Side-chain swaps in a minibinder against a Thalassolituus helicase

The binder covers a helix near the N-terminus of the target, a Thalassolituus helicase or one domain of it, where hydrophobic side chains lie among lysines and arginines. All structures and effects on binding described here come from computation, not from experiment.

Target sequence: MIKFRLLLWLMARMMKKAAKTNAEFRAQLEGQDFVFQIQTEDKQTVRHFVVKDGKVKSKGKAHADPAFTISFVSAHKGLKIMTAKDRNAFMRGIQEKDILLSGDLTKLMWFQGISKYLKP

Starting binder sequence: KKKELKKLVKMLEKILEELVKLVKKKGGDDDEEDEDEEEDLKELAKLVKQVIKELKEDLEEGEDEDDEELLEDVKDIIEDLRDVLKEFKKKQ

In silico complex, binder last:
Amino acid sequence: MIKFRLLLWLMARMMKKAAKTNAEFRAQLEGQDFVFQIQTEDKQTVRHFVVKDGKVKSKGKAHADPAFTISFVSAHKGLKIMTAKDRNAFMRGIQEKDILLSGDLTKLMWFQGISKYLKP
Amino acid sequence: KKKELKKLVKMLEKILEELVKLVKKKGGDDDEEDEDEEEDLKELAKLVKQVIKELKEDLEEGEDEDDEELLEDVKDIIEDLRDVLKEFKKKQ
């Protein structure tokens, strides 16, 4: 549980720093104005990310109305999938129902496009 | 604010030292349960090392727009890690 919480915190810090230092990442933020949330199904671990004005802000609590939510069946699965070296781990997690997606699924491609900036 | 962040980083470094000691203690045992705990502790220590790295970079960059939230997050992380260490020490 604590490990997945630390991973989500690190992802938030990495995105905030990439927004300042990485032109490719900043290009992915251009024109984006939405909130996404990553959590476990039981919400014992939850973090939302606000993407707006070329910046990313984040808090370790649930947002009232995220546009897109990624829910992992467990913190263990979330940690393993998000740190996997296998590019197909996320899509396989969806197929195997380890990941439940809700909301605006058009943002899934955006999320996968930035996933390489989310690995510690 | 930098003074407080430096203090929290020192606390995290101490927690990392304790985690590394627990990994070495478990690594000397052939029990299968201890092997699972060793891997769990190694993963946690790796994440804590990365947290410390990110915070040290924040200290070098100067003022951050989210300094208040950063300090609260780090304090919560430290509290949770101390609880984890307390649980592992109980099982000794």
């Amino acid at each position: 549980m604590i490990k997945f919480r630390l991973l989500l915190w690190l992802m938030a810090r990495m995105m905030k720093k990439a927004a300042k230092t990485n032109a490719e990442f900043r290009a992915q933020l251009e024109g984006q104005d939405f909130v996404f949330q990553i959590q476990t199904e039981d919400k014992q671990t939850v973090r939302h990310f606000v993407v707006k004005d070329g910046k990313v802000k984040s808090k370790g609590k649930a947002h009232a109305d995220p546009a897109f939510t990624i829910s992992f069946v467990s913190a263990h699965k979330g940690l393993k999938i998000m740190t996997a070296k296998d590019r197909n781990a996320f899509m396989r997690g969806i197929q195997e129902k380890d990941i439940l997606l809700s909301g605006d699924l058009t943002k899934l491609m955006w999320f996968q496009g930035i996933s390489k900036y989310l690995k510690p | 604010k930098k003074k407080e962040l430096k203090k929290l980083v020192k606390m995290l470094e101490k927690i990392l030292e304790e985690l590394v000691k627990l990994v070495k203690k478990k690594g000397g045992d052939d029990d299968e349960e201890d092997e699972d705990e060793e891997e769990d502790l190694k993963e946690l220590a790796k994440l804590v090392k990365q947290v410390i790295k990110e915070l040290k970079e924040d200290l070098e960059e100067g003022e951050d727009e989210d300094d208040e939230e950063l300090l609260e997050d780090v304090k919560d992380i430290i509290e949770d890690l101390r609880d984890v260490l307390k649980e592992f020490k109980k099982k000794q």

The 92-residue minibinder meets this surface with its second and third helices and the loop between them. Its Leu44, Leu47, Val51, Leu55, Leu70, Ile77 and Leu81 cover target Ile2, Leu6, Trp9 and Leu10, while its acidic residues pair with the surrounding positive charges. Each round modifies the best design so far.

Round 1 makes the swaps E65S and E69R, and computed binding goes down sharply. In the starting binder, loop residue Glu65 forms a salt bridge with target Lys55, and Glu69 in helix 3 rests against target Lys59. The variant cannot be placed reliably, perhaps because it trades negative for positive charge beside these lysines. The starting design stays.

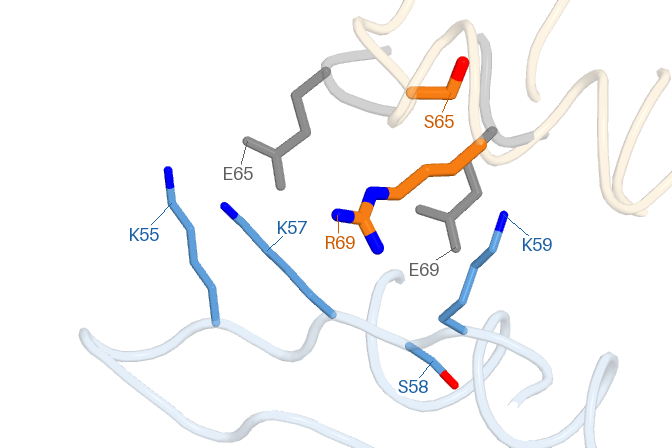
E69R and E65S near target Lys55 and Lys59, with old side chains in gray, new ones in orange and target residues in blue. Dashes in these pictures mark polar contacts in a single prediction; the discussion ignores those that don't recur across predictions.

Round 2 combines D58Y and I77H, which are predicted to boost binding and are carried forward. In helix 2, Tyr58 gives up the aspartate's salt bridges to target Arg13 and Lys17 and only grazes Arg13. In helix 3, His77 lies against target Leu6 and Trp9, as isoleucine did. Binder Glu54 gains contact with Trp9 but loses a backbone hydrogen bond to Lys17. The histidine ring may suit the neighboring indole, but neither swap can be credited alone.

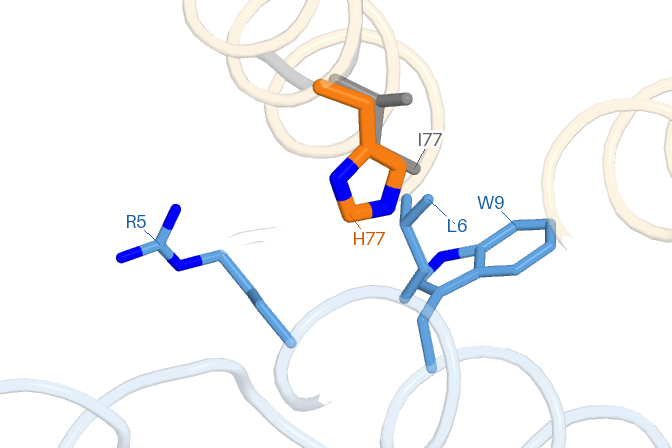
I77H beside target Arg5, Leu6 and Trp9.

Round 3 introduces L55V and L70N, which are predicted to be tolerated but are not kept. Both leucines sit against target Trp9, which the shorter valine and polar asparagine hardly reach. New contacts may compensate: binder Val51 meets target Leu6, and binder Glu54 and Tyr58 engage target Arg13.

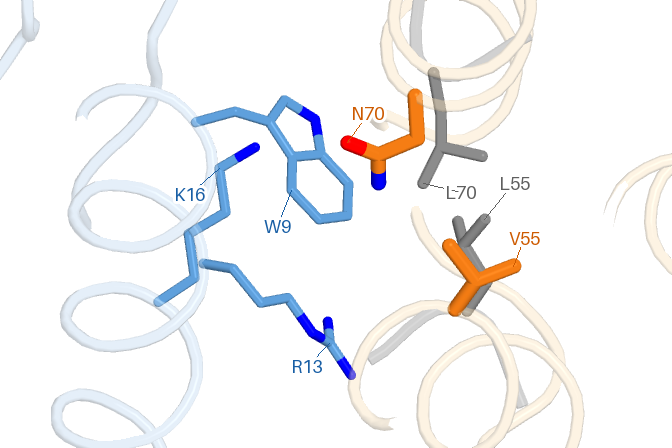
L70N and L55V with target Trp9, Arg13 and Lys16.

Round 4, with V48A and E65P, scores level with the best design so far, which stays. Only glancing contacts are lost, from Val48 in helix 2 to target Leu6 and from Glu65 in the loop to target Lys55. Binder Asp67 gains salt bridges to target Arg13 and Lys16, without a net benefit.

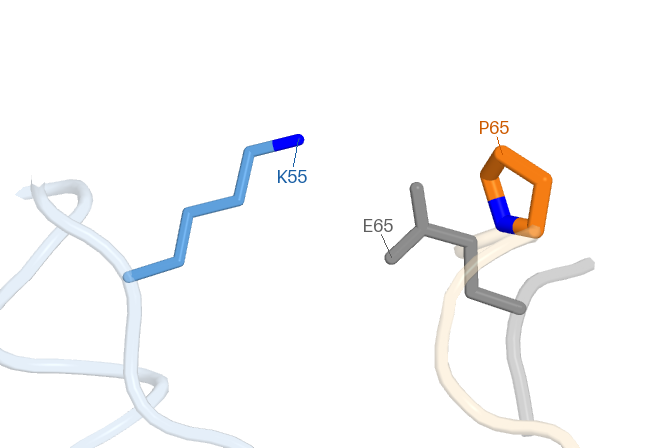
E65P near target Lys55.

Round 5 tries E63D and D66Q, and computed binding is essentially unchanged, so neither is retained. The binder's loop loses its salt bridges to target Lys20 and Lys16, while its Glu65 pairs with target Lys55. This acidic loop seems able to exchange one lysine partner for another.

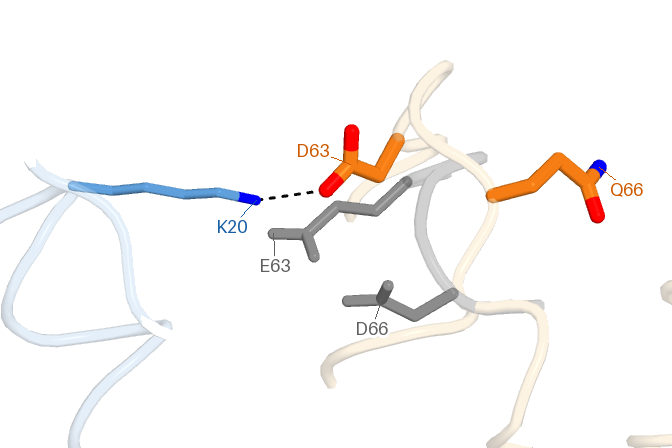
D66Q and E63D near target Lys20, with the old binder laid onto the new pose.

Round 6 pairs E43P with L55W, and the predicted effect is negative, so both are dropped. Pro43 loses the glutamate's salt bridges to target Lys3 and Lys80, while Trp55 keeps the contact with target Trp9. Despite new polar contacts elsewhere, binder Asp40 also loses its bridge to Lys3, and binder Asp73 its hydrogen bond to Trp9. Proline may distort helix 2, or the bulky tryptophan may crowd its neighbors.

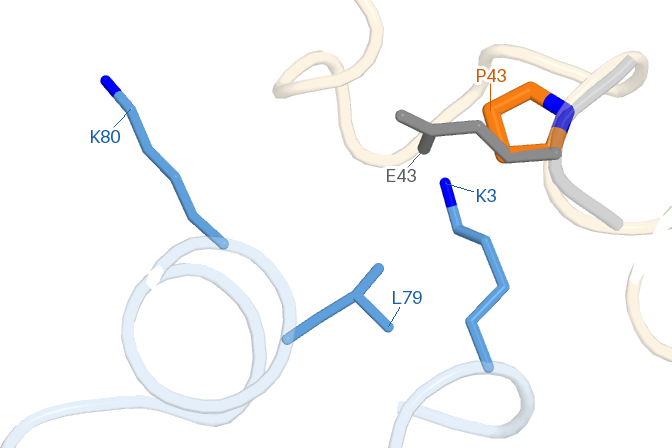
E43P beside target Lys3, Leu79 and Lys80.

Round 7 brings in E63R and D73N, scores far below the best design so far and is discarded. Before the swaps, binder Glu63 pairs with target Lys20, and Asp73 in helix 3 lies against target Trp9, hydrogen-bonds to it and bridges to target Arg47. No dependable binding mode emerges afterward. Asparagine keeps aspartate's shape without its charge, a plausible cause, although Arg63 could also be repelled by the basic surface.

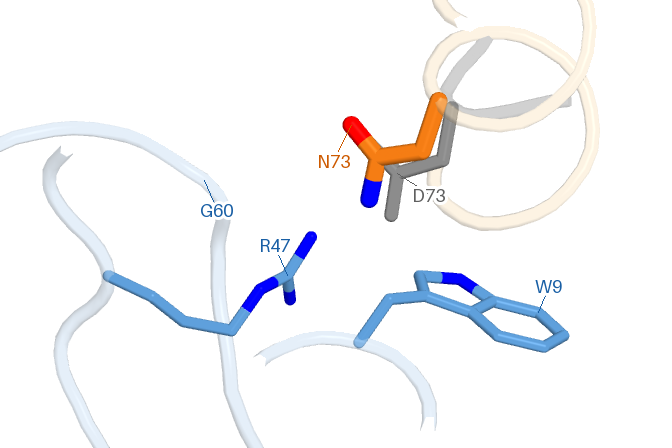
D73N with target Trp9 and Arg47, with the variant laid onto the earlier design's pose.

Round 8 tests E54S and E69G, and the predicted effect is neutral, so the design stays as it is. Binder Glu54 contacts target Trp9 and Arg13 and pairs with Lys17, whereas serine only brushes Trp9, Leu10 and Arg13. Gly69 gives up the contact with target Lys59. Neither glutamate appears essential.

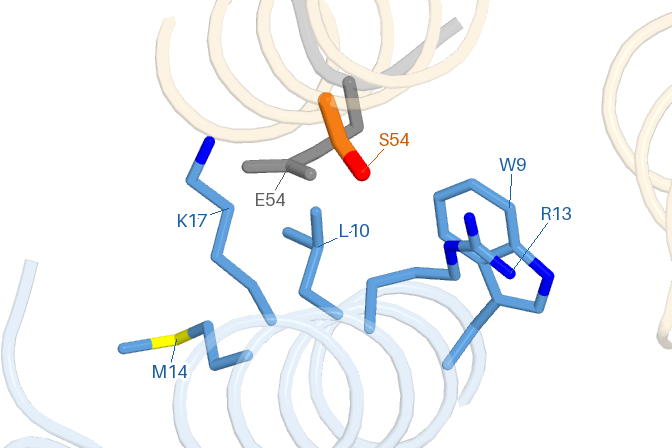
E54S with target Trp9, Leu10, Arg13 and Lys17.

Round 9 applies E54D, E63K, E69Q and D80N, which are predicted to diminish binding greatly and are not kept. The binder adopts a different pose. Its residue 54 leaves target Trp9, Arg13 and Lys17 for a faint contact with Ile2, and its residue 80 moves from target Ile2 and Arg5 to Leu10. Positions 63 and 69 lose their partners. The combined loss of negative charge may remove what orients the helices.

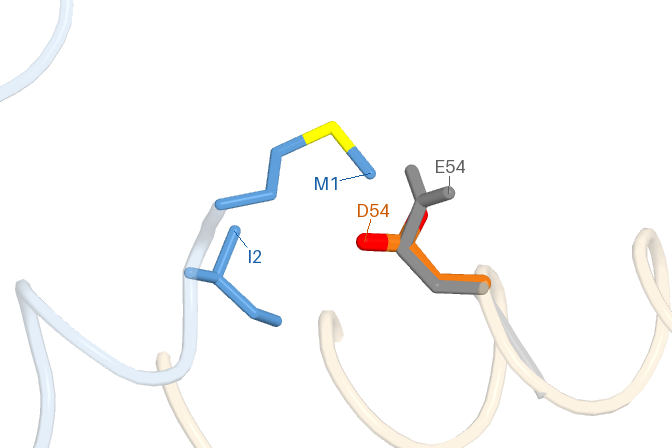
E54D near target Met1 and Ile2, with the old binder laid onto the new pose.

Round 10 makes L44Q and L81V, and computed binding holds about steady; neither is adopted. Both leucines cover target Ile2, with Leu44 also meeting Lys3, but their replacements make no lasting contact. The pose shifts, and binder Asp40 and Glu43 release Lys3. In possible compensation, binder Leu47 reaches target Ile2 and Pro120, and binder Glu39 pairs with target Lys85.

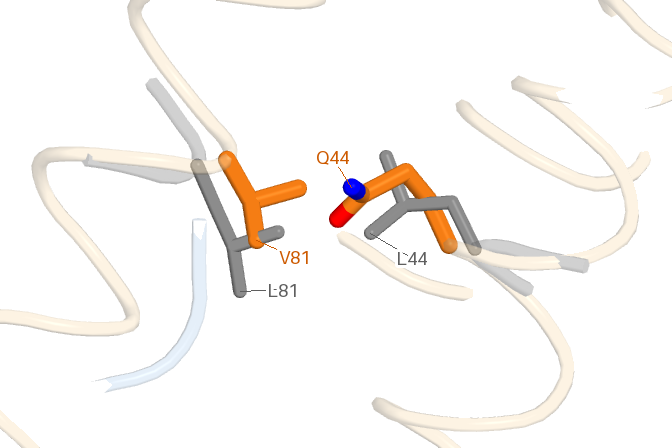
L44Q and L81V, with the old binder laid onto the new pose and no target residue close enough to draw.

Round 11 combines K24D, Q50R, E54S and D80S, and computed binding goes up, so all four are carried forward. Arg50 in helix 2 keeps the glutamine's contact with target Leu10 and extends to Pro120. Ser80 in helix 3 stays against target Ile2 and replaces a salt bridge to target Arg5 with a hydrogen bond, while binder Asp76 gains a backbone hydrogen bond to that arginine. Asp24 in helix 1 is away from the interface, and Ser54 loosens its contacts as in the neutral round 8. Positions 50 and 80 are thus plausible sources of the gain, though neither is isolated.

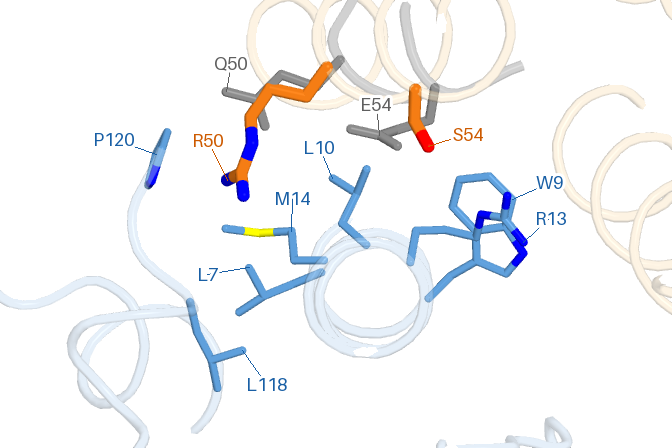
E54S and Q50R with target Trp9, Leu10, Arg13 and Pro120.

Round 12 introduces E57D, L70F, D73L and S80R, a set predicted to be severely damaging and not retained. The variant has no trustworthy placement. Leu73 cannot reproduce the aspartate's polar bonds to target Trp9 and Arg47, and Arg80 would put a positive charge beside target Arg5. Shortening binder Glu57, the partner of target Lys17, or enlarging binder Leu70 against Trp9 may add to the cost.

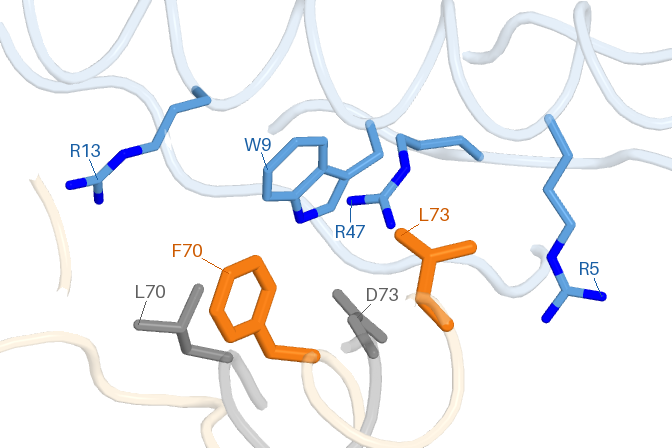
D73L and L70F with target Arg5, Trp9, Arg13 and Arg47.

Round 13 tries E63A and E69G, which are predicted to be tolerated but are left behind. Binder Glu63 has no stable partner in this design, and Gly69 again loses the contact with target Lys59. Together with round 8, this suggests that the side chain at position 69 contributes little.

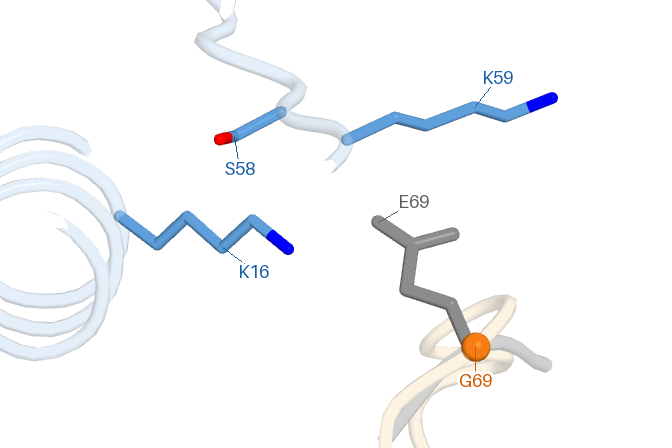
E69G near target Lys16, Ser58 and Lys59.

Round 14 makes L47N, S54E, Y58T and D76P, and the predicted effect is strongly negative, so none is kept. Beforehand, binder Leu47 nestles among target Lys3, Leu6 and Leu7, Asp76 has its backbone hydrogen bond to target Arg5, and positions 54 and 58 touch the target lightly. No reliable complex is obtained afterward. A polar amide in the leucine patch and a proline within helix 3 are the likeliest causes.

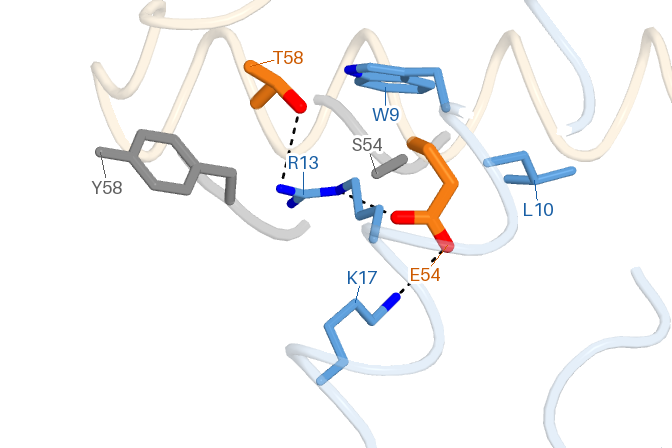
S54E and Y58T with target Trp9, Leu10, Arg13 and Lys17.

Round 15, with K49R and K89R, scores about the same as the best design so far and does not replace it. These positions in helices 2 and 3 keep their charge and have no persistent target contact before or after.

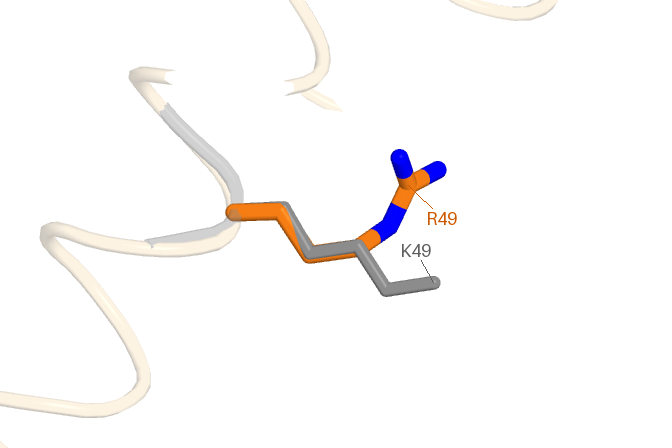
K49R, with no target residue close enough to draw.

Round 16 applies L44Q, S54A, Y58R and E65R, and computed binding goes down steeply; the set is discarded. In an altered pose, Gln44 meets target Met1 instead of Lys3, and Ala54 rests on target Trp9. Arg65 loses the glutamate's salt bridge to target Lys20, and Arg58 sits close to target Arg13, which tyrosine had grazed. Since L44Q is tolerated in round 10, charge repulsion is the more likely explanation.

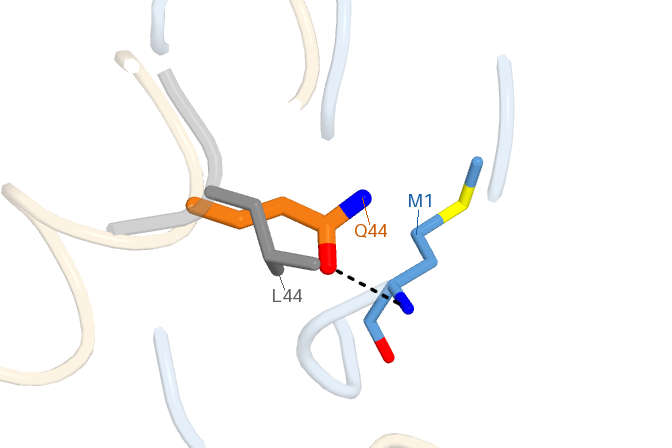
L44Q near target Met1, with the old binder laid onto the new pose.

Round 17 tests L44Y, E57D, L81W and V84L, which are predicted to diminish binding greatly and are dropped. In the best design so far, Leu44 contacts target Lys3, Leu81 and Val84 skim target Ile2, and Glu57 pairs with target Lys17. The variant's position is too uncertain for contacts to explain the result. Larger side chains may not fit around the start of the target helix, although E57D, also present in round 12, could contribute.

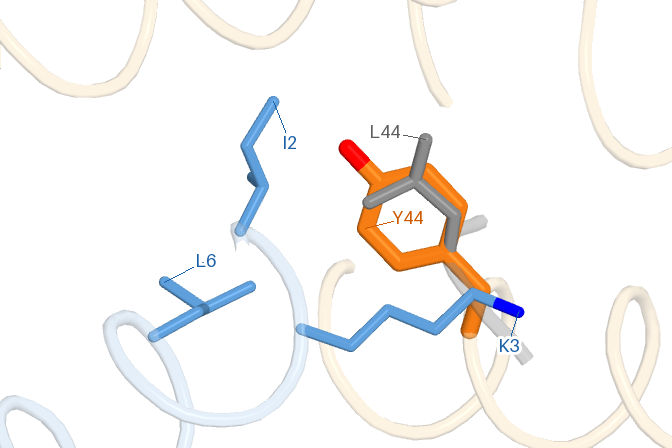
L44Y beside target Ile2, Lys3 and Leu6.

Round 18 pairs H77L with S80E and scores below the best design so far, which stays. Leu77 keeps the contacts with target Leu6 and Trp9 and adds Arg5, and Glu80 forms a salt bridge to Arg5 where serine had a hydrogen bond. However, the hydrogen bonds from binder Asp73 to Trp9 and from binder Asp76 to Arg5 disappear. Their loss may outweigh the added packing.

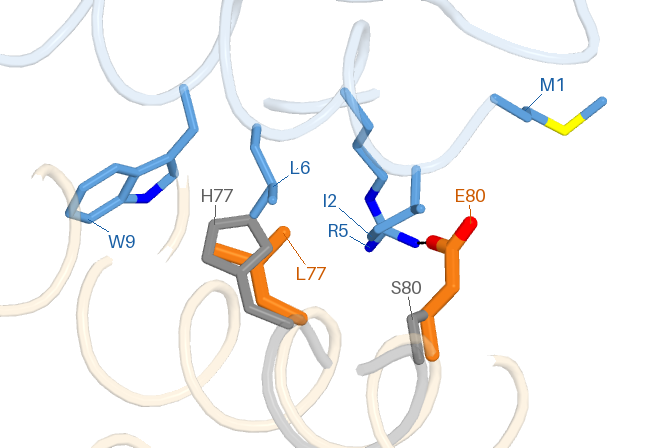
H77L and S80E with target Ile2, Arg5, Leu6 and Trp9.

The overall best design is that of round 11, which scores above the start and carries K24D, Q50R, E54S, D58Y, I77H and D80S. Its interface is predicted with confidence.

Final binder sequence: KKKELKKLVKMLEKILEELVKLVDKKGGDDDEEDEDEEEDLKELAKLVKRVIKSLKEYLEEGEDEDDEELLEDVKDHIESLRDVLKEFKKKQ

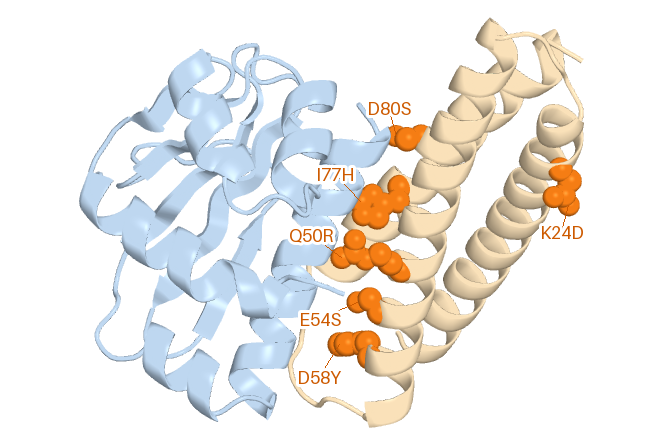
The whole final complex, with the target in pale blue, the binder in pale orange and side chains that differ from the start as orange spheres.

The predictions favor a binder with a hydrophobic center and a largely acidic rim. Aliphatic side chains at binder positions 47, 51, 55 and 70 cover target Leu6, Leu7, Trp9 and Leu10, with some latitude at 55 and 70. In helix 3, they favor aspartate at 73 to link target Trp9 and Arg47, and histidine at 77 together with a small hydrogen-bonding residue at 80 beside target Arg5. A long side chain at 50, here arginine, reaches target Leu10 and Pro120. Binder Asp40, Glu43, Glu57 and Glu65 meet target Lys3, Lys17 and Lys20, whereas the acids at 54, 63 and 69 appear dispensable.

Because the swaps come in groups, the liabilities are inferred. The predictions disfavor new positive charge at binder positions 58, 63, 65, 69 and 80, loss of the carboxylate at 73, a polar residue at 47, proline within the contacting helices, and bulky aromatic residues at 44 and 81.